The target is an EVE domain-containing protein from Clostridium.

Target sequence: MNYWWINANPHDDKNPWSWTKSLGIGQMEEWNSKNEQGGTRKYFSKVKVGDLVIGYNSGKQRELVALGKITGERHLNKDGIQVIDVIKTKDIQFPISIEEVKQNDIFKDKFLNGIKVRGTIISLTREQYDELIKMIV

Starting minibinder sequence: SEAEREEEDKQVVLRELGKYRAGIRKRVEEIGREEGLTDAEVDQLLKAAMGAVYAVLLAEARRESRRQ

A model of the two together, with the target as the first chain:
Amino acid sequence: MNYWWINANPHDDKNPWSWTKSLGIGQMEEWNSKNEQGGTRKYFSKVKVGDLVIGYNSGKQRELVALGKITGERHLNKDGIQVIDVIKTKDIQFPISIEEVKQNDIFKDKFLNGIKVRGTIISLTREQYDELIKMIV
Amino acid sequence: SEAEREEEDKQVVLRELGKYRAGIRKRVEEIGREEGLTDAEVDQLLKAAMGAVYAVLLAEARRESRRQ
Repeated sequence: MNYWWINANPHDDKNPWSWTKSLGIGQMEEWNSKNEQGGTRKYFSKVKVGDLVIGYNSGKQRELVALGKITGERHLNKDGIQVIDVIKTKDIQFPISIEEVKQNDIFKDKFLNGIKVRGTIISLTREQYDELIKMIV
Repeated sequence: SEAEREEEDKQVVLRELGKYRAGIRKRVEEIGREEGLTDAEVDQLLKAAMGAVYAVLLAEARRESRRQ
């Protein structure tokens, strides 16, 4: 079982999307394989059904806001686009700011370069995921 | 705008709340052990405690914003 931090950007100039406002609990979203440069997102081919997700809203918000689960590994959708499927399982009642995450030593070196990029899939260890879950009320 | 100001206040509050999160959890878990609470009761108490602190911090942030 793998654990993923997945970035959204509620205020993206082209494709705004928010874990809390754009997706209902129990609803599925197709996550596109392509980053803004047209390359395949890192870890896209490694997600598996049942993998656990923490949703991060980047941009001005910069908060962990949702829990989710992978419900479809890499496949072609009806439009011929490579996607994975993610379902939202919970909204986090008291979102966790990136500043609070960075104060925990277990994340000290992990996220410095990747957490600003929308649509990015970031691998978490089980211990990192468990630490974030402990912070969730 | 007012919406942008409100969002900034919430971000300030969440950063400040983060300083208390571990302490609140620790104290609530201690109460749960002392009172024999179930895991669900501890979770509900923790949510209530977090909500109360958040509300106080948000009220203080809004008061400070009006003075700035």

Every structure and binding outcome here is a computed prediction, not a measurement.

Checked in silico, the binder mutation L46E looks like a wash, and the starting design remains the parent sequence. Glutamate at this helix 2 position rests against target V137 as leucine does, so its carbon stem may be enough to maintain the contact. Elsewhere, binder L14 picks up target F94, while binder R25 loses its hydrogen bond to the backbone of target I136.

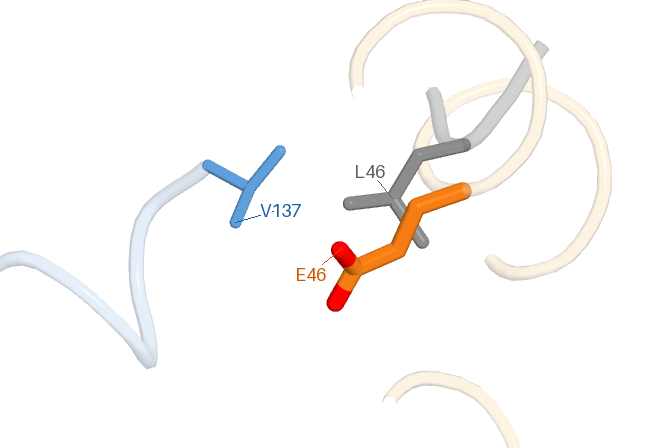
L46E beside target V137, with the old side chain gray, the new one orange and the target blue. Each close-up shows one of several predicted models, with close polar atoms joined by dashes; the text follows the consensus of the predictions, so the two can differ.

The predicted effect of G18Y is to reduce target engagement. The glycine, in helix 1, only grazes target E100, and the tyrosine variant cannot be placed reliably. The helix may pass too close to the target here to admit a ring.

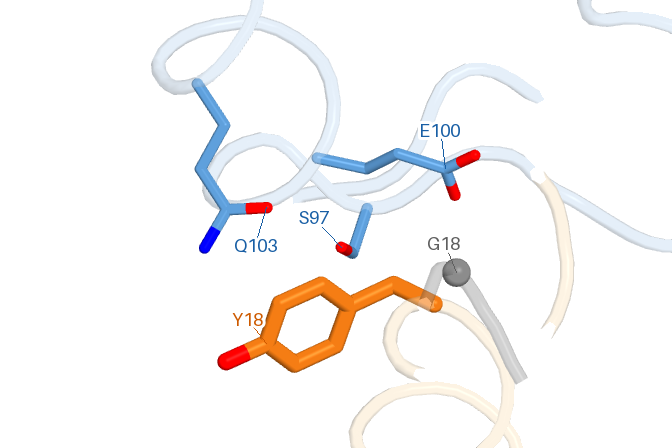
G18Y with target S97, E100 and Q103.

For R15N with L17S, the computed consequence for complex formation is a loss. In the parent's helix 1, R15 lies against target E99 and L17 against target F94. The variant's binding geometry is uncertain; shorter polar side chains could forfeit either contact, and this step does not separate the two.

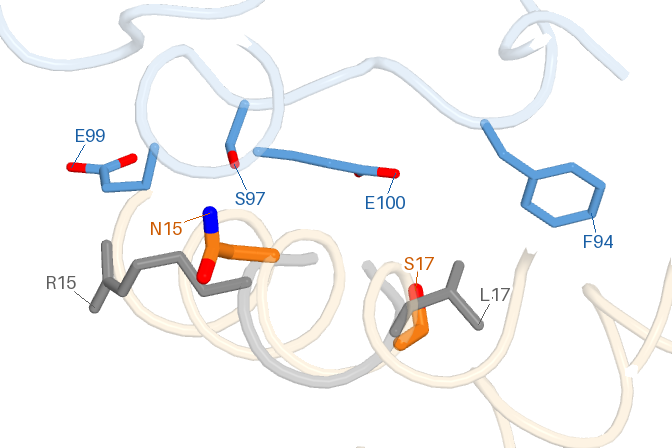
R15N and L17S overlaid on the parent's pose, near target F94 and E99.

As for R25D with M50Y, the binder is expected to bind worse. Binder R25 donates hydrogen bonds to the backbone of target K134 and I136, while binder M50 bridges target F94 and V137. No dependable complex emerges for the variant. Aspartate cannot donate those bonds and tyrosine is less pliable than methionine, so either mutation could be responsible.

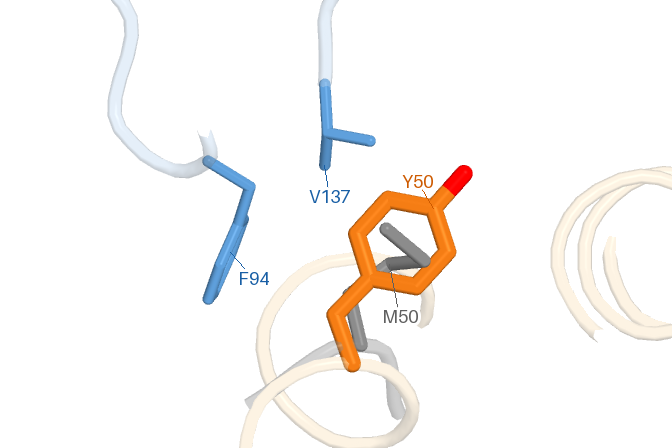
M50Y overlaid on the parent's pose, with target F94 and V137.

Q11L and G18L together make a predicted looser binder. The variant has no settled placement, but leucine cannot reproduce the hydrogen bonds from binder Q11 to the backbone of target K60 and Q61. Crowding at binder position 18 may also contribute, which would agree with G18Y.

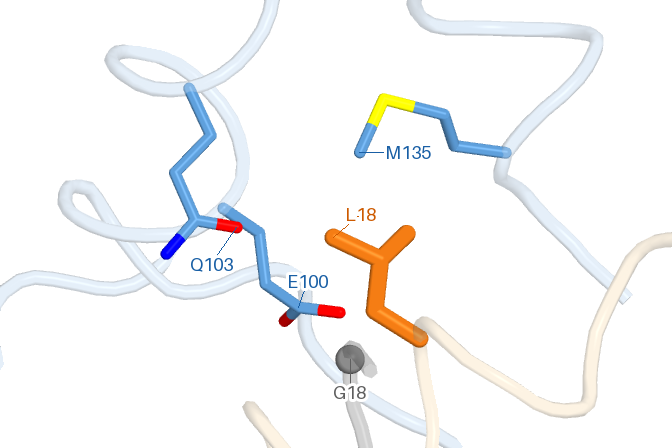
G18L with target E100, Q103 and M135.

Set against the parent sequence, R21Y is modelled as worse. Binder R21, in helix 1, forms a salt bridge with target E100, hydrogen-bonds to the backbone of target P95 and M135, and leans on both E100 and M135. Where tyrosine would sit is unclear, but it lacks arginine's charge and its fan of hydrogen-bond donors.

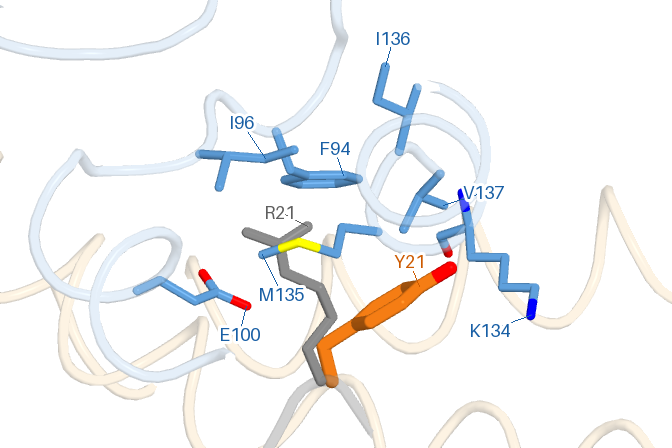
R21Y overlaid on the parent's pose, among target F94, E100 and M135.

In silico, R21L looks like a downgrade. Leucine offers a nonpolar surface but can neither pair with target E100 nor bond to the target backbone. With no trustworthy structure for the variant, the inference is that nonpolar contact alone cannot replace the arginine.

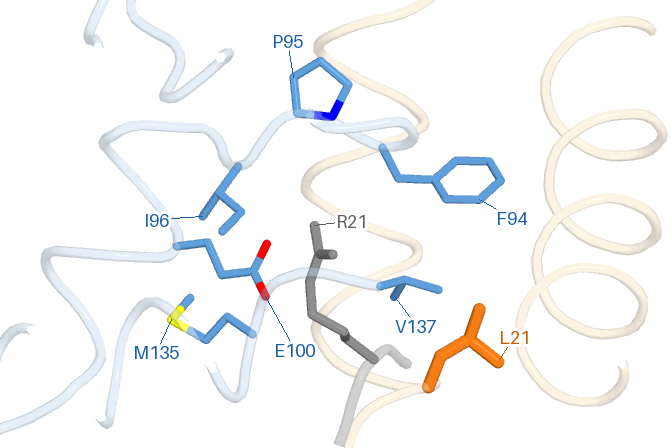
R21L overlaid on the parent's pose, near target P95, E100 and M135.

G51N brings a predicted gain in complex formation and joins the parent sequence. The glycine in helix 2 scarcely reaches target F94, whereas asparagine forms a hydrogen bond with target Q93. A small amide seems well suited to this polar neighbor of the aromatic ring. Binder R21 also shifts its packing from target M135 to F94.

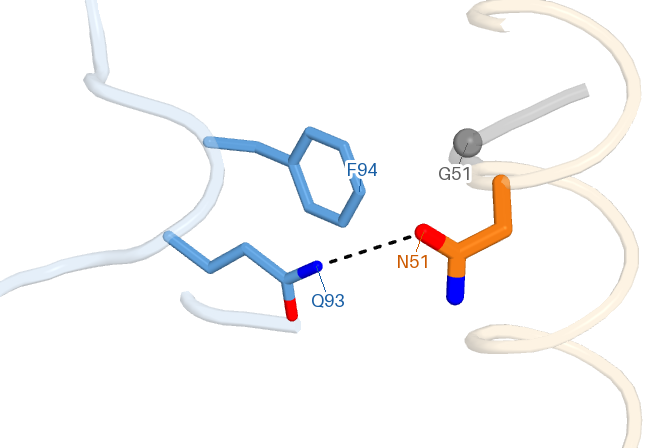
G51N with target Q93 and F94.

The modelled consequence of R21P is a large loss. In the new parent, R21 bonds to the backbone of target F94, P95 and M135 and retains its salt bridge with E100. Proline can do none of this and probably distorts helix 1 as well, although the variant yields no reliable complex to inspect.

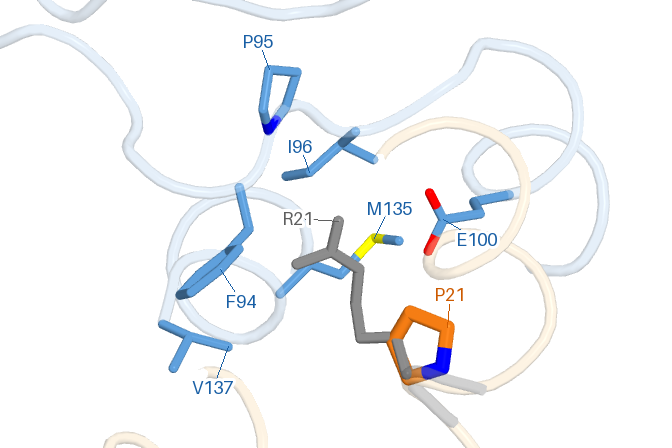
R21P overlaid on the parent's pose, with target F94, P95, E100 and M135.

With E7K, the binder ends up with weaker predicted binding. Binder E7, early in helix 1, sits at the edge of contact with target K21. The mutation puts a positive charge beside that lysine, and repulsion is the likely cost: even a marginal contact can constrain charge.

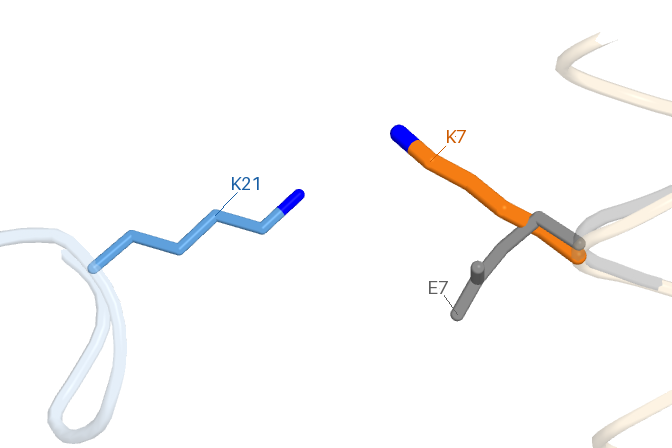
E7K near target K21, with the parent overlaid on the variant's pose.

R15L is expected to make a looser binder. In the current parent, R15 forms a salt bridge with target E63 and a hydrogen bond to the backbone of target K60. Leucine instead rests against target E99, apparently a poor exchange for those polar bonds. Binder R21 also moves its packing from target F94 back to M135.

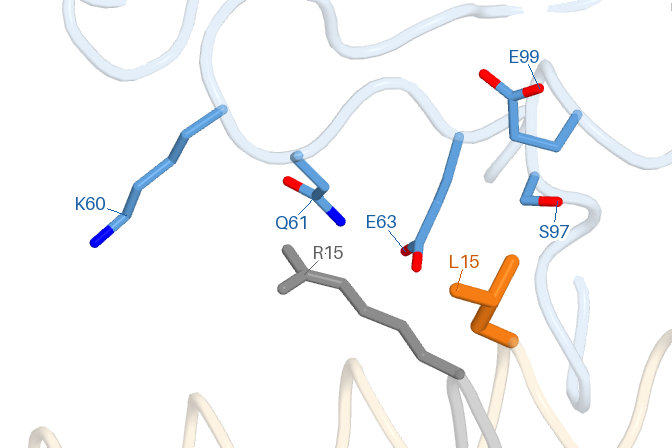
R15L with target K60, E63 and E99.

Against the parent sequence, R21V with K47Y computes as far worse. Valine cannot make the polar bonds of binder R21, and tyrosine replaces a helix 2 lysine that lies on target V137. The variant cannot be positioned with confidence. Earlier steps make the lost arginine a plausible cause, but the share of K47Y is unknown.

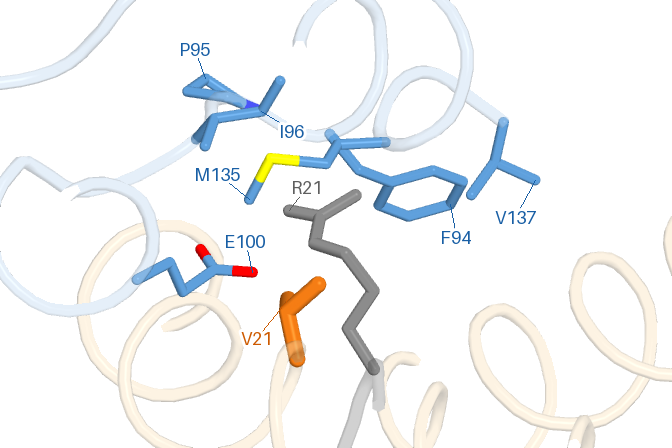
R21V among target F94, P95, E100 and M135.

Tested by computation, Q11S with R25V looks like a downgrade. In this parent, Q11 only brushes target Q61, while R25 bonds to the backbone of target K134. Neither replacement keeps a lasting contact, and binder L46 loses its hold on target V137. Both new side chains may simply be too short.

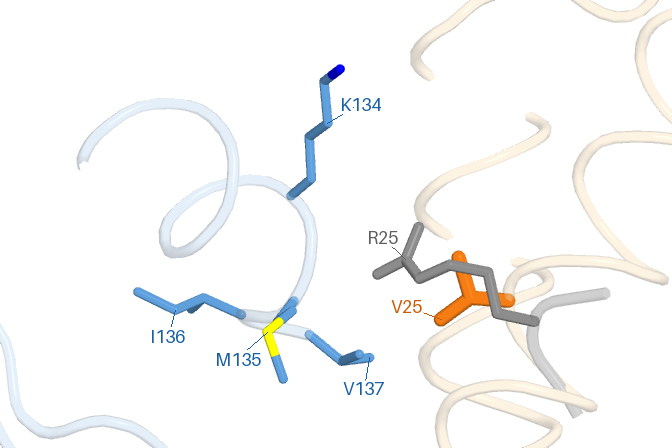
R25V with target K134, I136 and V137.

R21M with M50F sharply reduces predicted target engagement. Methionine approaches arginine's length but offers no charge to target E100, and phenylalanine puts a rigid ring where binder M50 fits against target F94 and V137. The bound arrangement is unresolved and the two effects cannot be separated, though the result agrees with every other replacement of R21.

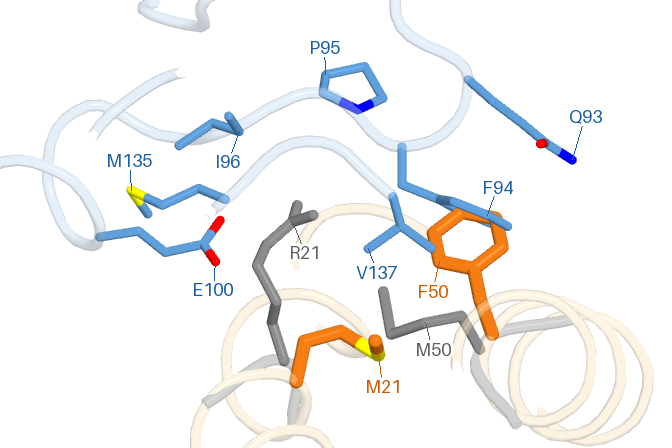
R21M and M50F overlaid on the parent's pose, with target F94, E100 and V137.

For E7K with R15K, the computed result is a loss in complex formation. Binder K7 again lies near the like charge of target K21. Binder K15 gives up arginine's bonds to target K60 and E63 and merely skims target S97 and E99. Positive charge alone apparently does not preserve those bonds, although E7K could explain the loss by itself.

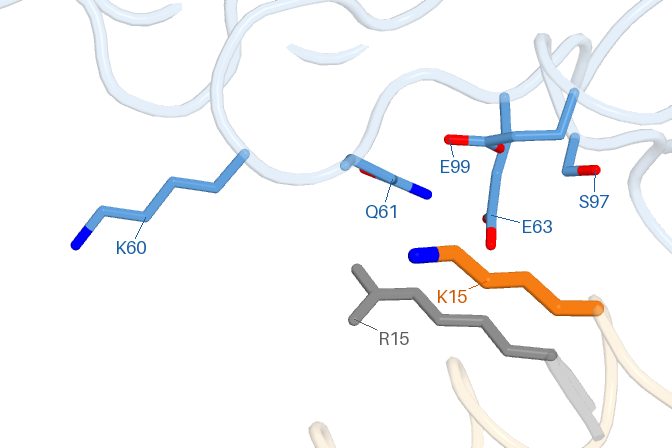
R15K with target K60, E63, S97 and E99.

As for Q11T, the binder is predicted to bind less well. Glutamine's faint contact with target Q61 disappears, binder R21 trades packing on target F94 for M135, and binder N51 settles against F94. These small shifts do not clearly explain the outcome, though glutamine's reach may matter.

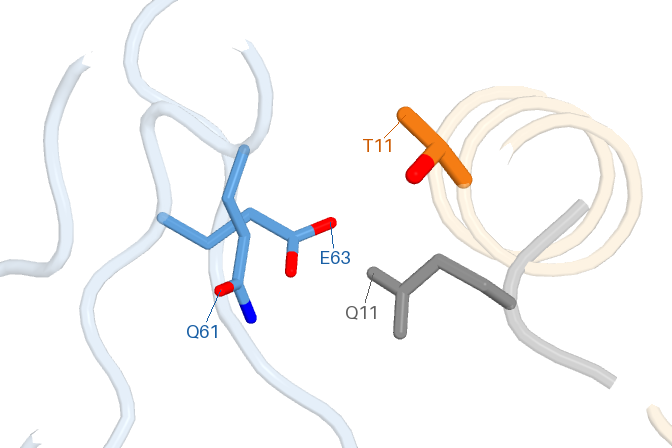
Q11T with target Q61 and E63.

L46F is predicted to make a much tighter binder and is carried into the parent sequence. Leucine meets only target V137, whereas phenylalanine spans target M135 and V137. Binder R21 gains packing against target I96 and M135, and binder R25 against target K134. The ring probably covers this nonpolar patch more fully than leucine or glutamate, both of which stop at V137.

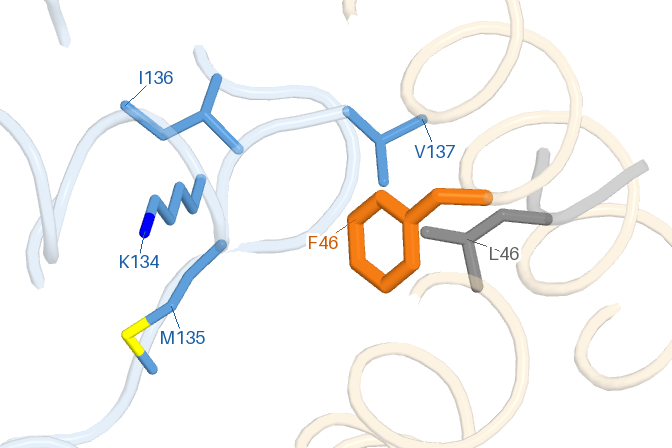
L46F with target K134, M135 and V137.

Compared with that parent, L14I with K47A is modelled as better, and both mutations are kept. Isoleucine in helix 1 lies against target F94 just as leucine does. Alanine gives up most of the lysine's contact with target V137 but removes a positive charge near target K90. Relief of repulsion is a reasonable explanation, although neither mutation is tested alone.

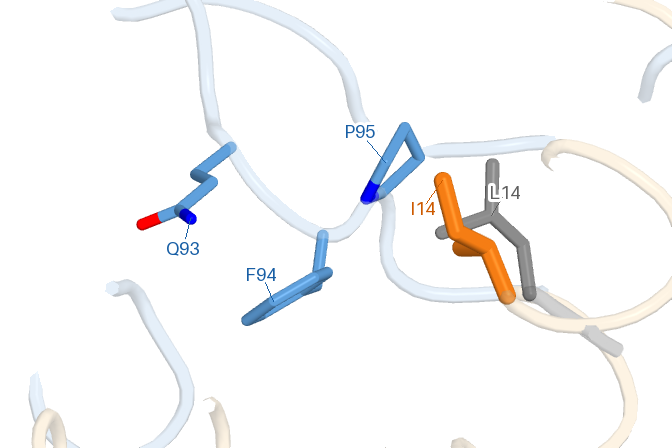
L14I with target Q93, F94 and P95.

Checked in silico, Y54F looks like a wash, and the parent keeps its tyrosine. Either ring at this helix 2 position rests on target F94, suggesting that the aromatic surface makes the contact and the hydroxyl adds little.

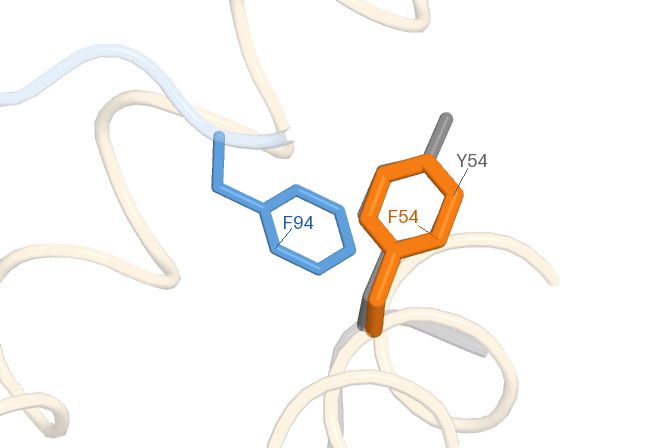
Y54F beside target F94.

The best design carries L14I, L46F, K47A and G51N. Its interface is modelled with confidence, and it is predicted to bind far better than the starting design.

Final sequence: SEAEREEEDKQVVIRELGKYRAGIRKRVEEIGREEGLTDAEVDQLFAAAMNAVYAVLLAEARRESRRQ

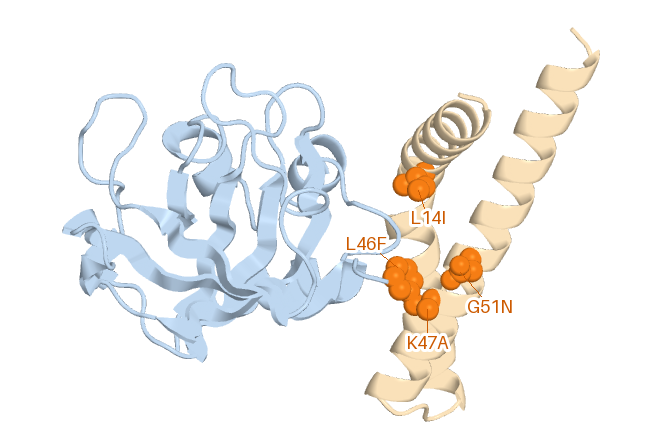
The final complex, with the target pale blue, the binder pale orange and the side chains that differ from the start as orange spheres.

The predictions favor a binder that covers the nonpolar surface of target F94, M135 and V137 and fastens it with arginines. On the binder, I14, L17, M50 and an aromatic ring at position 54 gather around target F94, while phenylalanine at 46 spans target M135 and V137. Asparagine at binder position 51 adds a hydrogen bond to target Q93. Binder R21 is the central polar anchor, pairing with target E100 and bonding to the target backbone, and every variant lacking it fares worse. Binder R15 reaches target E63, and binder R25 holds the backbone of target K134, though R25 is only ever changed alongside another residue.

The predictions also favor keeping glycine at binder position 18 and glutamine at 11. They disfavor bulk at 18, replacement of the interface arginines, and positive charge facing the target's lysines, clearly at binder position 7 near target K21 and possibly at 47 near target K90.